# Fitting a minibinder to the N-terminal domain of a DjlA-type protein

A binder for this site has to cover an oily patch while getting along with the charges around it. The target is a bacterial co-chaperone DjlA N-terminal domain-containing protein, whose helices present hydrophobic side chains bordered by acidic residues and lysines. The binder is a 64-residue minibinder. All structures and outcomes here are computed predictions, with no binding measurements behind them.

Target sequence: MAEWKKLAKALILAEGHIDTKEVRILRQAFLDYDRIDAEELVFLKELRNQAKSYVKPFTELYIDSIKNYMLAEGGYLNPEKAKWLRQAIFADGQVDEDEKRLLRELKAEAKQISPEFEALYQAAVEK

Starting binder: MSEEEEIEALERAVEILKKKGVISPEIAAEILEESEEWKKKGRYGPFNFLLRLLVYKAERRESQ

Predicted starting complex, target first:
Amino acid sequence: MAEWKKLAKALILAEGHIDTKEVRILRQAFLDYDRIDAEELVFLKELRNQAKSYVKPFTELYIDSIKNYMLAEGGYLNPEKAKWLRQAIFADGQVDEDEKRLLRELKAEAKQISPEFEALYQAAVEK
Amino acid sequence: MSEEEEIEALERAVEILKKKGVISPEIAAEILEESEEWKKKGRYGPFNFLLRLLVYKAERRESQ
Repeated sequence: MAEWKKLAKALILAEGHIDTKEVRILRQAFLDYDRIDAEELVFLKELRNQAKSYVKPFTELYIDSIKNYMLAEGGYLNPEKAKWLRQAIFADGQVDEDEKRLLRELKAEAKQISPEFEALYQAAVEK
Repeated sequence: MSEEEEIEALERAVEILKKKGVISPEIAAEILEESEEWKKKGRYGPFNFLLRLLVYKAERRESQ
């Protein structure tokens, strides 16, 4: 069965550029509902990796979405969340400047941080 | 806009984008097939998202 996210990805990437209106549509679909889920985050990561270019608001959407997911349930960046972030977002071990900003904001806004998240942060941001 | 009008708008947008070469005939057919399932199941979240994308892109291509 064709998945609607596959079709939406094909449509958004058809011309290679993600523009401001597409970001607005994505934000309404993913963040204006209750809470973004892990599958939707993977979808956004795939767009980020596969687009030829995208406007700065797309970066903000990407960061906002991951923070929404990660800081849910009382702001505790527990070991399981740290593992997920490493495997889903940082799979190749490389962290770009926008993703370093993400990690800095997560650490600053969390109410509690696991040793596993702290290790991820130190490896990615302090190097 | 009624559900029927939204489906017609989606189908029109898909045809425009196919005609302009933005999406392949295969992708166009898959979108139409998925939209029929959404009509039967009443799954408006994914449908509304895709409709807005299609309509926006079709309008952009027609203005050029």

The binder's third helix supplies most of the starting interface. Its F49, L50, L53 and L54 cover a target patch that includes W4, A8, L11, I12 and I25, while its K57, R60 and R61 meet an acidic cluster of target E15, D19 and E22. The second helix lies beside target K6 and L7. Each variant is made from the running best and compared with it.

## 1. Positions 34, 36 and 43

The first variant changes E to A at position 34, E to R at position 36 and R to E at position 43. Binder E34, in helix 2, rests against target L7. Neither E36 in the same helix nor R43 in the following loop keeps hold of the target.

Predicted affinity rises, and this becomes the running best. A34 only grazes target L7, and the other two positions stay out of contact. Removing a carboxylate from beside a leucine may help, as may alanine's preference for helices, but no single mutation can take the credit.

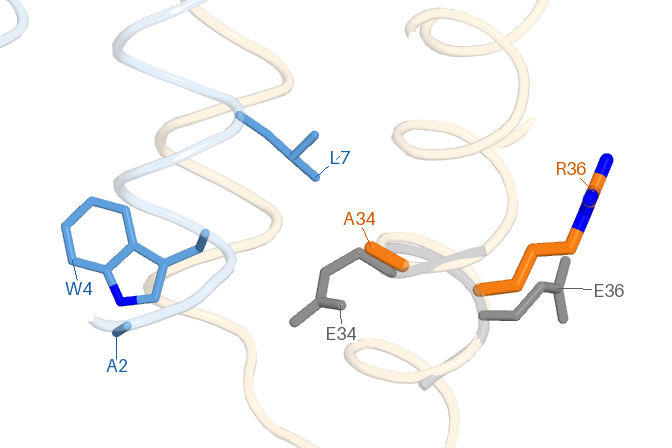
Binder E to A at position 34 and E to R at position 36, near target W4 and L7, with old side chains gray, new ones orange and target residues blue. Dashes in these pictures mark polar contacts in a single prediction; some don't hold up in repeat predictions, and the text doesn't count them.

## 2. Positions 37, 50, 56 and 60

Helix 2 receives E to R at position 37, where the glutamate has no lasting partner. Helix 3 receives L to I at position 50, Y to H at position 56 and R to Q at position 60. Beforehand, L50 touches target A8, Y56 lies along target D19, K21 and E22 with a hydrogen bond to D19, and R60 pairs with target E15 and D19.

Together these mutations are predicted to stabilize the complex, and all four are carried forward. R37 forms a salt bridge with target E3, and I50 reaches target L7, A8 and L11. H56 keeps the tyrosine's contacts, while Q60 hydrogen-bonds to target D19. Binder I27, I31 and A34 gain contacts as V22, P46 and K57 lose some. The new charge pair and broader hydrophobic coverage plausibly outweigh the losses.

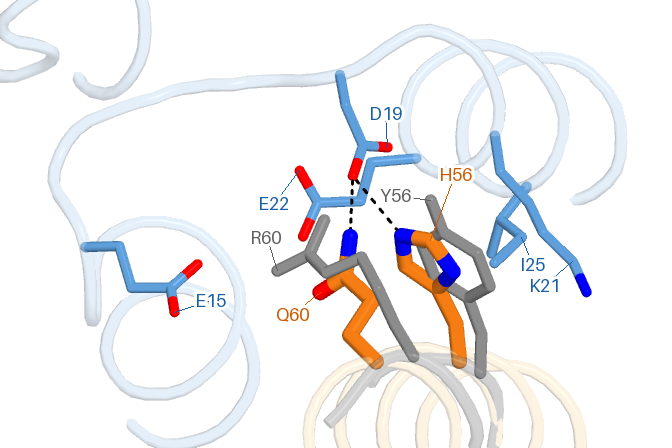
Binder Y to H at position 56 and R to Q at position 60, with target E15, D19, K21 and E22.

## 3. Positions 37, 49, 53 and 57

This variant combines R to V at position 37, F to Y at position 49, L to A at position 53 and K to I at position 57. R37 pairs with target E3, and K57 with target E15 and E22. F49 spans target W4, A8, I25, L26 and A29, while L53 nestles among target A8, L11, I12 and I25.

Predicted affinity falls steeply, and the variant is dropped. No reliable bound arrangement emerges, so its contacts are unknown. Removing two charged partners while shrinking a central leucine is a likely cause.

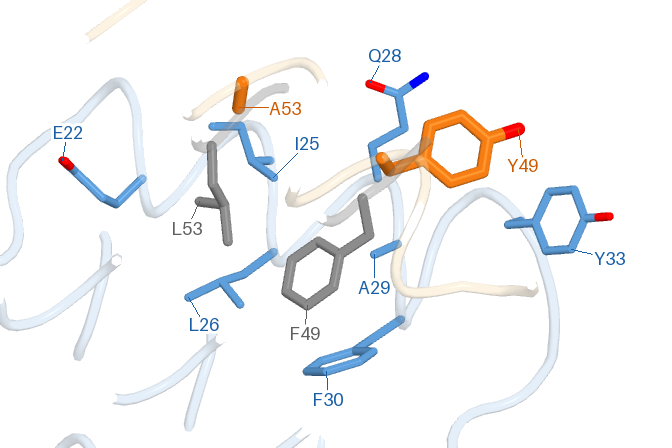
Binder F to Y at position 49 and L to A at position 53, with target I25, L26, A29 and F30.

## 4. Positions 30, 53 and 57

Next come E to D at position 30, L to I at position 53 and K to G at position 57. In helix 2, E30 forms a salt bridge with target K6. L53 sits in the hydrophobic patch and K57 faces the acidic cluster.

The set is predicted to destabilize the complex severely, so the running best stands. The binder cannot be placed with confidence. Glycine removes a charge and may loosen helix 3, and even the two conservative mutations alter reach or branching.

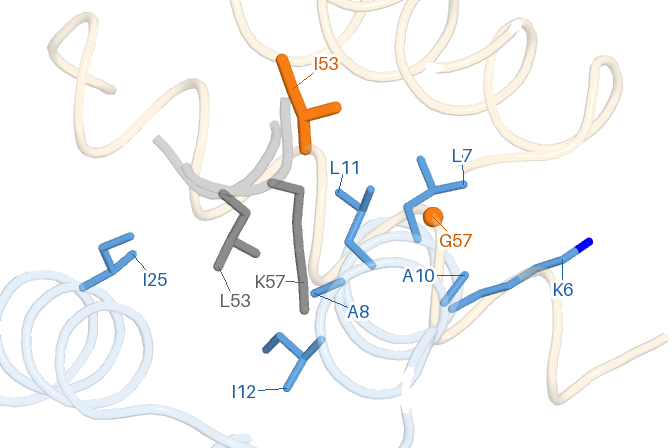
Binder L to I at position 53 and K to G at position 57, overlaid on the earlier design's pose, with target A8, L11, I12 and I25.

## 5. Positions 22, 27 and 60

The mutations are V to W at position 22, I to D at position 27 and Q to Y at position 60. The loop residue V22 brushes target A14, I27 in helix 2 leans on target A10, and Q60 hydrogen-bonds to target D19.

A large fall in predicted affinity rules this variant out. With no trustworthy model of its complex, the cause is a guess: aspartate may be costly beside a nonpolar alanine, or the new rings may not fit.

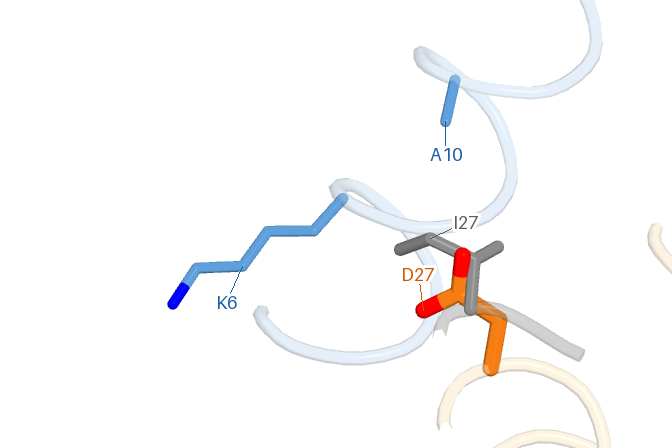
Binder I to D at position 27, with target K6 and A10.

## 6. Position 35

A single mutation, S to G at position 35, alters a helix 2 residue with no persistent target contact.

Predicted affinity is essentially unchanged, and the running best keeps its serine. G35 is equally detached from the target, although binder R61 sits less snugly against target E15. Glycine often weakens a helix, but this position seems to tolerate it.

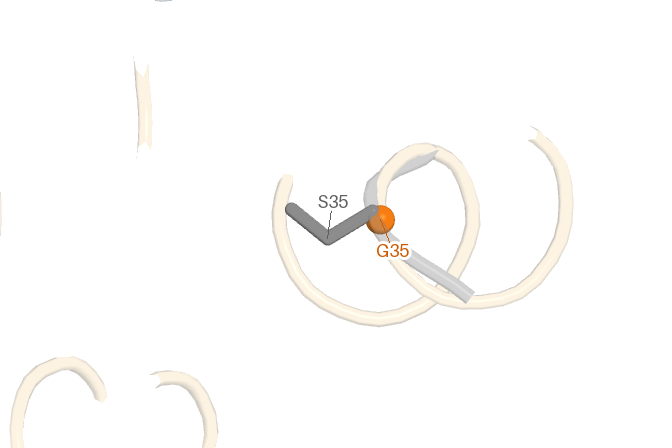
Binder S to G at position 35, with no target residue near enough to show.

## 7. Positions 31, 37, 52 and 53

This variant makes I to L at position 31, R to Q at position 37, R to Q at position 52 and L to E at position 53. I31 covers target L7 and L11, and R37 pairs with target E3. R52 lies against target I25 and hydrogen-bonds to target Q28, beside binder L53 in the patch.

The complex is predicted to be greatly destabilized, and nothing is kept. The binding geometry is too uncertain to read. A carboxylate facing leucine and isoleucines is the leading suspect, since burying it would strip away its water without supplying a partner.

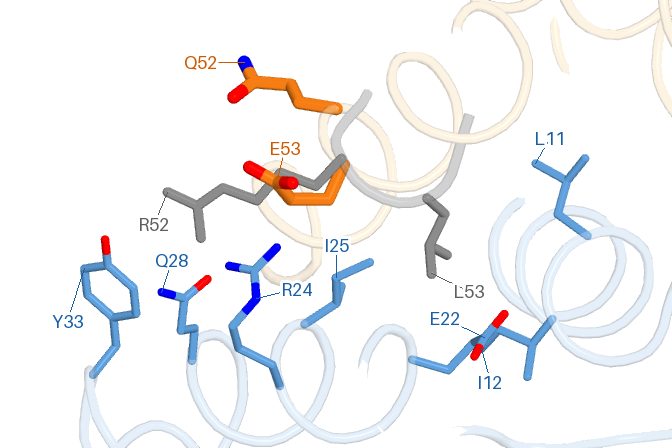
Binder L to E at position 53 and R to Q at position 52, with target L11, I12, I25 and Q28.

## 8. Positions 27, 34, 37 and 52

Here the mutations are I to Y at position 27, A to V at position 34, R to M at position 37 and R to G at position 52. I27 meets target A10, A34 and R37 both meet target E3, and R52 engages target I25 and Q28.

Predicted affinity falls sharply, leaving the running best in place. Y27, V34 and M37 find no stable partners, and G52 scarcely reaches target I25. Binder E30, I31 and I50 also lose their respective contacts with target K6, L11 and L7, though K57 gains one with target L11. The pattern suggests that helix 2 loses much of its grip.

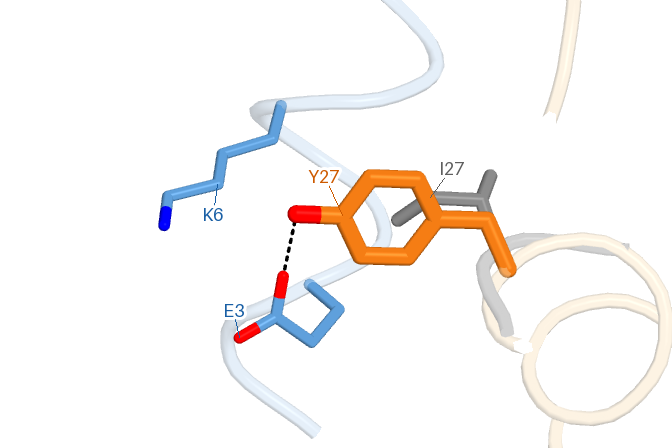
Binder I to Y at position 27, with the old binder overlaid on the new pose, near target E3 and K6.

## 9. Position 49

The only mutation is F to L at position 49, early in helix 3. The phenylalanine contacts target W4, A8, I25, L26 and A29.

This mutation is predicted to stabilize the complex and joins the running best. Of those partners L49 retains only target W4, which binder P46 now touches again. The shorter contact list does not explain the gain. Leucine may let the helix settle more comfortably than the rigid ring does, a reminder that touching more residues need not mean fitting better.

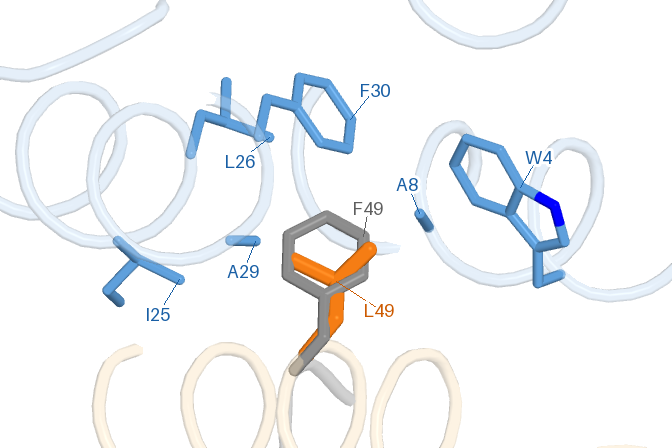
Binder F to L at position 49, with target W4, A8, I25, L26 and A29.

## 10. Positions 31, 49 and 60

The variant carries I to E at position 31, L to V at position 49 and Q to E at position 60. I31 lies over target L7 and L11, L49 touches target W4, and Q60 hydrogen-bonds to target D19.

Predicted affinity falls a long way, and the mutations are discarded. V49 still meets target W4, but E31 puts a charge against the two leucines, and E60 sits close to the acidic target E15 and D19. Binder E30 loses target K6, and A34 loses target E3. Charge burial and repulsion probably both contribute.

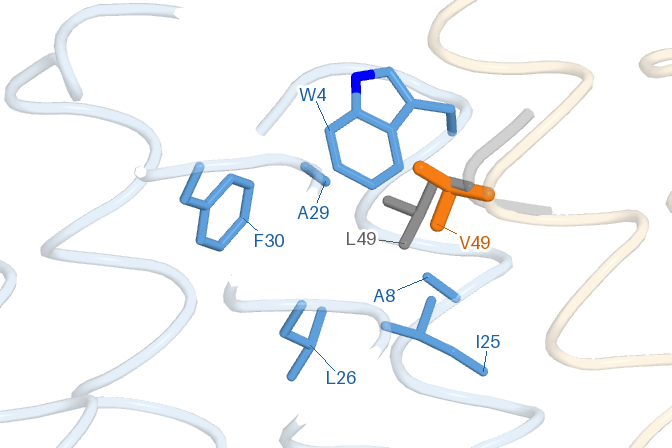
Binder L to V at position 49, with target W4, A8, I25, L26 and A29.

## 11. Positions 46, 50 and 53

All three mutations lie in helix 3: P to I at position 46, I to E at position 50 and L to V at position 53. P46 rests on target W4, while I50 and L53 between them cover target L7, A8, L11, I12 and I25.

They are predicted to destabilize the complex strongly and are not adopted. No dependable placement is found. Glutamate likely suits position 50's nonpolar surroundings poorly, and the shorter valine may leave a gap.

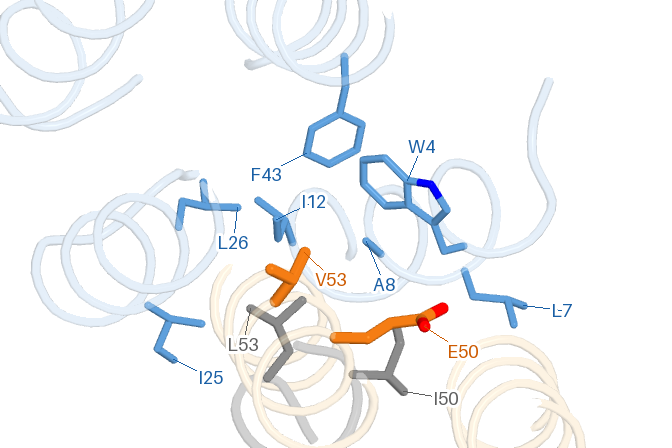
Binder L to V at position 53 and I to E at position 50, overlaid on the earlier design's pose, with target L7, A8, I12 and I25.

## 12. Positions 31, 34 and 60

This set is I to V at position 31, A to Y at position 34 and Q to F at position 60. I31 contacts target L7 and L11, A34 sits against target E3, and Q60 bonds to target D19.

Predicted affinity falls, so the running best is retained. V31 keeps only target L7, and F60 has no regular partner. Y34 touches target E3 and L7, but binder R37 loses its salt bridge to that glutamate. The bulky ring may displace the arginine, while phenylalanine cannot replace glutamine's hydrogen bond.

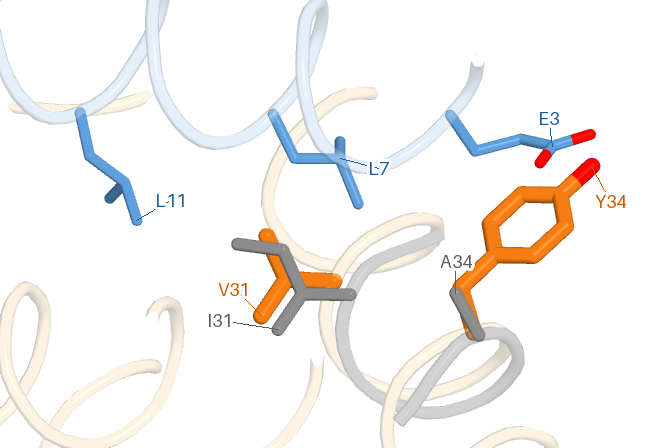
Binder A to Y at position 34 and I to V at position 31, with target E3, L7 and L11.

## 13. Positions 27, 37, 38 and 52

The mutations are I to M at position 27, R to M at position 37, W to F at position 38 and R to L at position 52. I27 now only skims target K6, L7 and A10. R37 pairs with target E3, neighboring W38 lies against target E3 and W4, and R52 engages target I25 and Q28.

A large destabilization is predicted, and the variant is set aside. M27 stays marginal, M37 has no lasting contact, F38 keeps only target W4, and L52 keeps only target I25. Binder E30 trades its salt bridge for contact with target L7, and A34 leaves target E3. Nonpolar contact apparently fails to make up for the lost polar links.

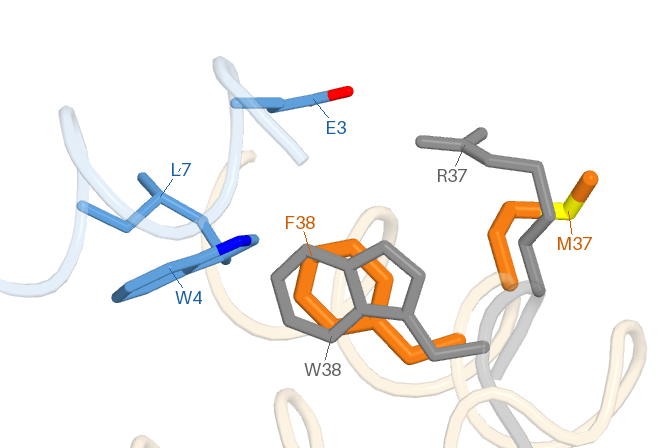
Binder W to F at position 38 and R to M at position 37, with target E3, W4 and L7.

## 14. Positions 23, 27, 30 and 54

This variant has I to M at position 23, I to H at position 27, E to F at position 30 and L to V at position 54. The loop residue I23 grazes target L11, which L54 contacts more fully. I27 skims target K6, L7 and A10, and E30 pairs with that lysine.

Predicted affinity falls heavily, and the running best holds. M23 and V54 keep their predecessors' contacts, H27 has no steady partner, and F30 lies on target E3 and L7. Binder K57 gains a hydrogen bond to the backbone of target L11, but binder I31, A34 and H56 each lose some packing. Replacing the salt bridge with a ring may shift the whole interface.

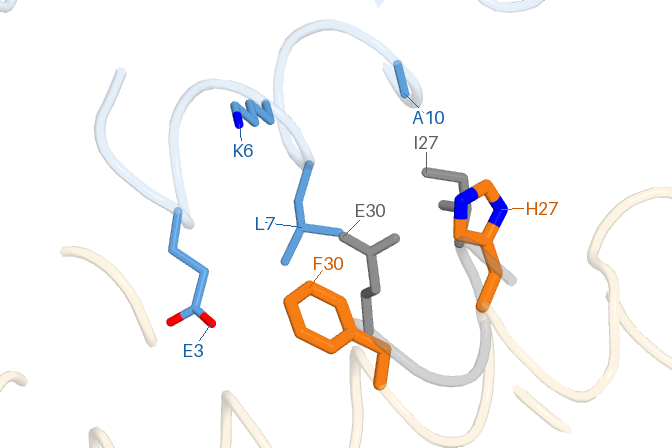
Binder E to F at position 30 and I to H at position 27, with target E3, K6, L7 and A10.

## 15. Positions 17, 23, 38 and 50

The variant combines L to I at position 17, I to W at position 23, W to D at position 38 and I to V at position 50. L17, in helix 1, and I23 lightly brush target L11. W38 covers target E3 and W4, and I50 covers target L7, A8 and L11.

The combination is predicted to destabilize the complex greatly and is rejected. Its bound position remains unresolved. Aspartate could repel target E3 while leaving target W4 uncovered, and the mutations at 17 and 23 might disturb the binder's own fold.

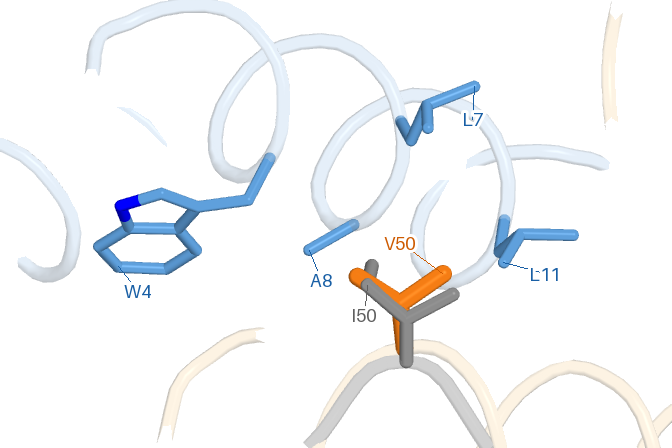
Binder I to V at position 50, with target W4, L7, A8 and L11.

## 16. Position 62

Near the end of helix 3, E to L at position 62 replaces a residue with no sustained target contact.

Predicted affinity stays about level, and the glutamate is kept. L62 does not engage the target either, which probably explains why its chemistry matters little.

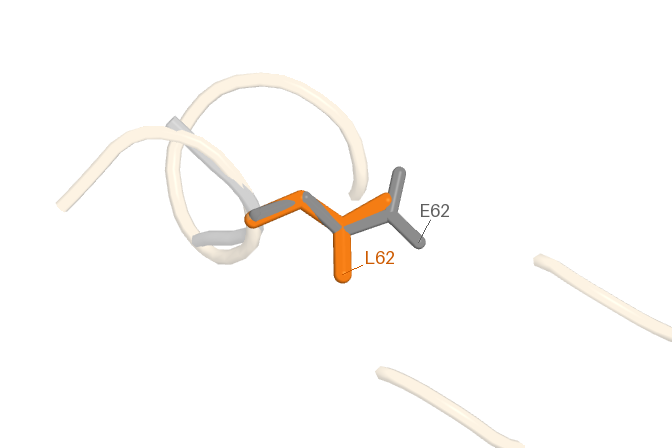
Binder E to L at position 62, with no target residue close enough to draw.

## The resulting design

The overall best is variant 9, which also carries the mutations of variants 1 and 2. Its predicted affinity is far above that of the start, and its interface is modelled with confidence.

Final binder: MSEEEEIEALERAVEILKKKGVISPEIAAEILEASRRWKKKGEYGPFNLILRLLVHKAEQRESQ

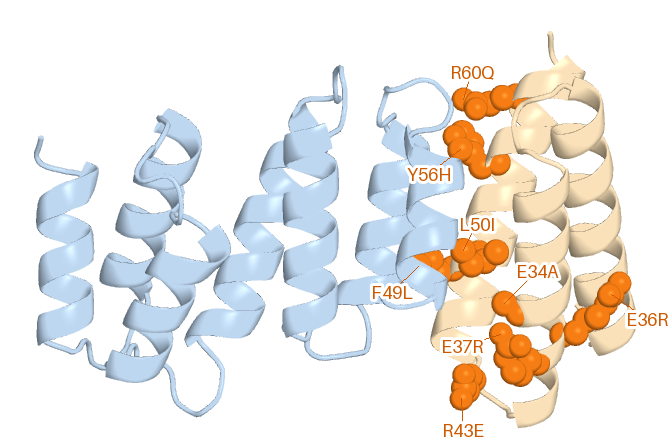
The whole final complex, with the target pale blue, the binder pale orange and side chains that differ from the start as orange spheres.

## What this target wants from a binder

The predictions favor an aliphatic center, with binder I31, I50, L53 and L54 covering target L7, A8, L11, I12 and I25. Binder W38, P46 and L49 gather around target W4. Leucine over phenylalanine at position 49 is the only gain traced to a single mutation, and the other preferences are inferred from combinations.

Around that center, they favor matched polar partners: binder E30 for target K6, R37 for target E3, and R52 for target Q28, with a small residue at position 34. At the acidic cluster, binder K57 and R61 supply positive charge, while H56 and Q60 hydrogen-bond to target D19.

The predictions disfavor variants that put acids at binder positions 27, 31, 38, 50, 53 or 60, shrink or reshape L53, or swap the polar partners for hydrophobic residues. The single mutations at positions 35 and 62, which do not engage the target, make little predicted difference.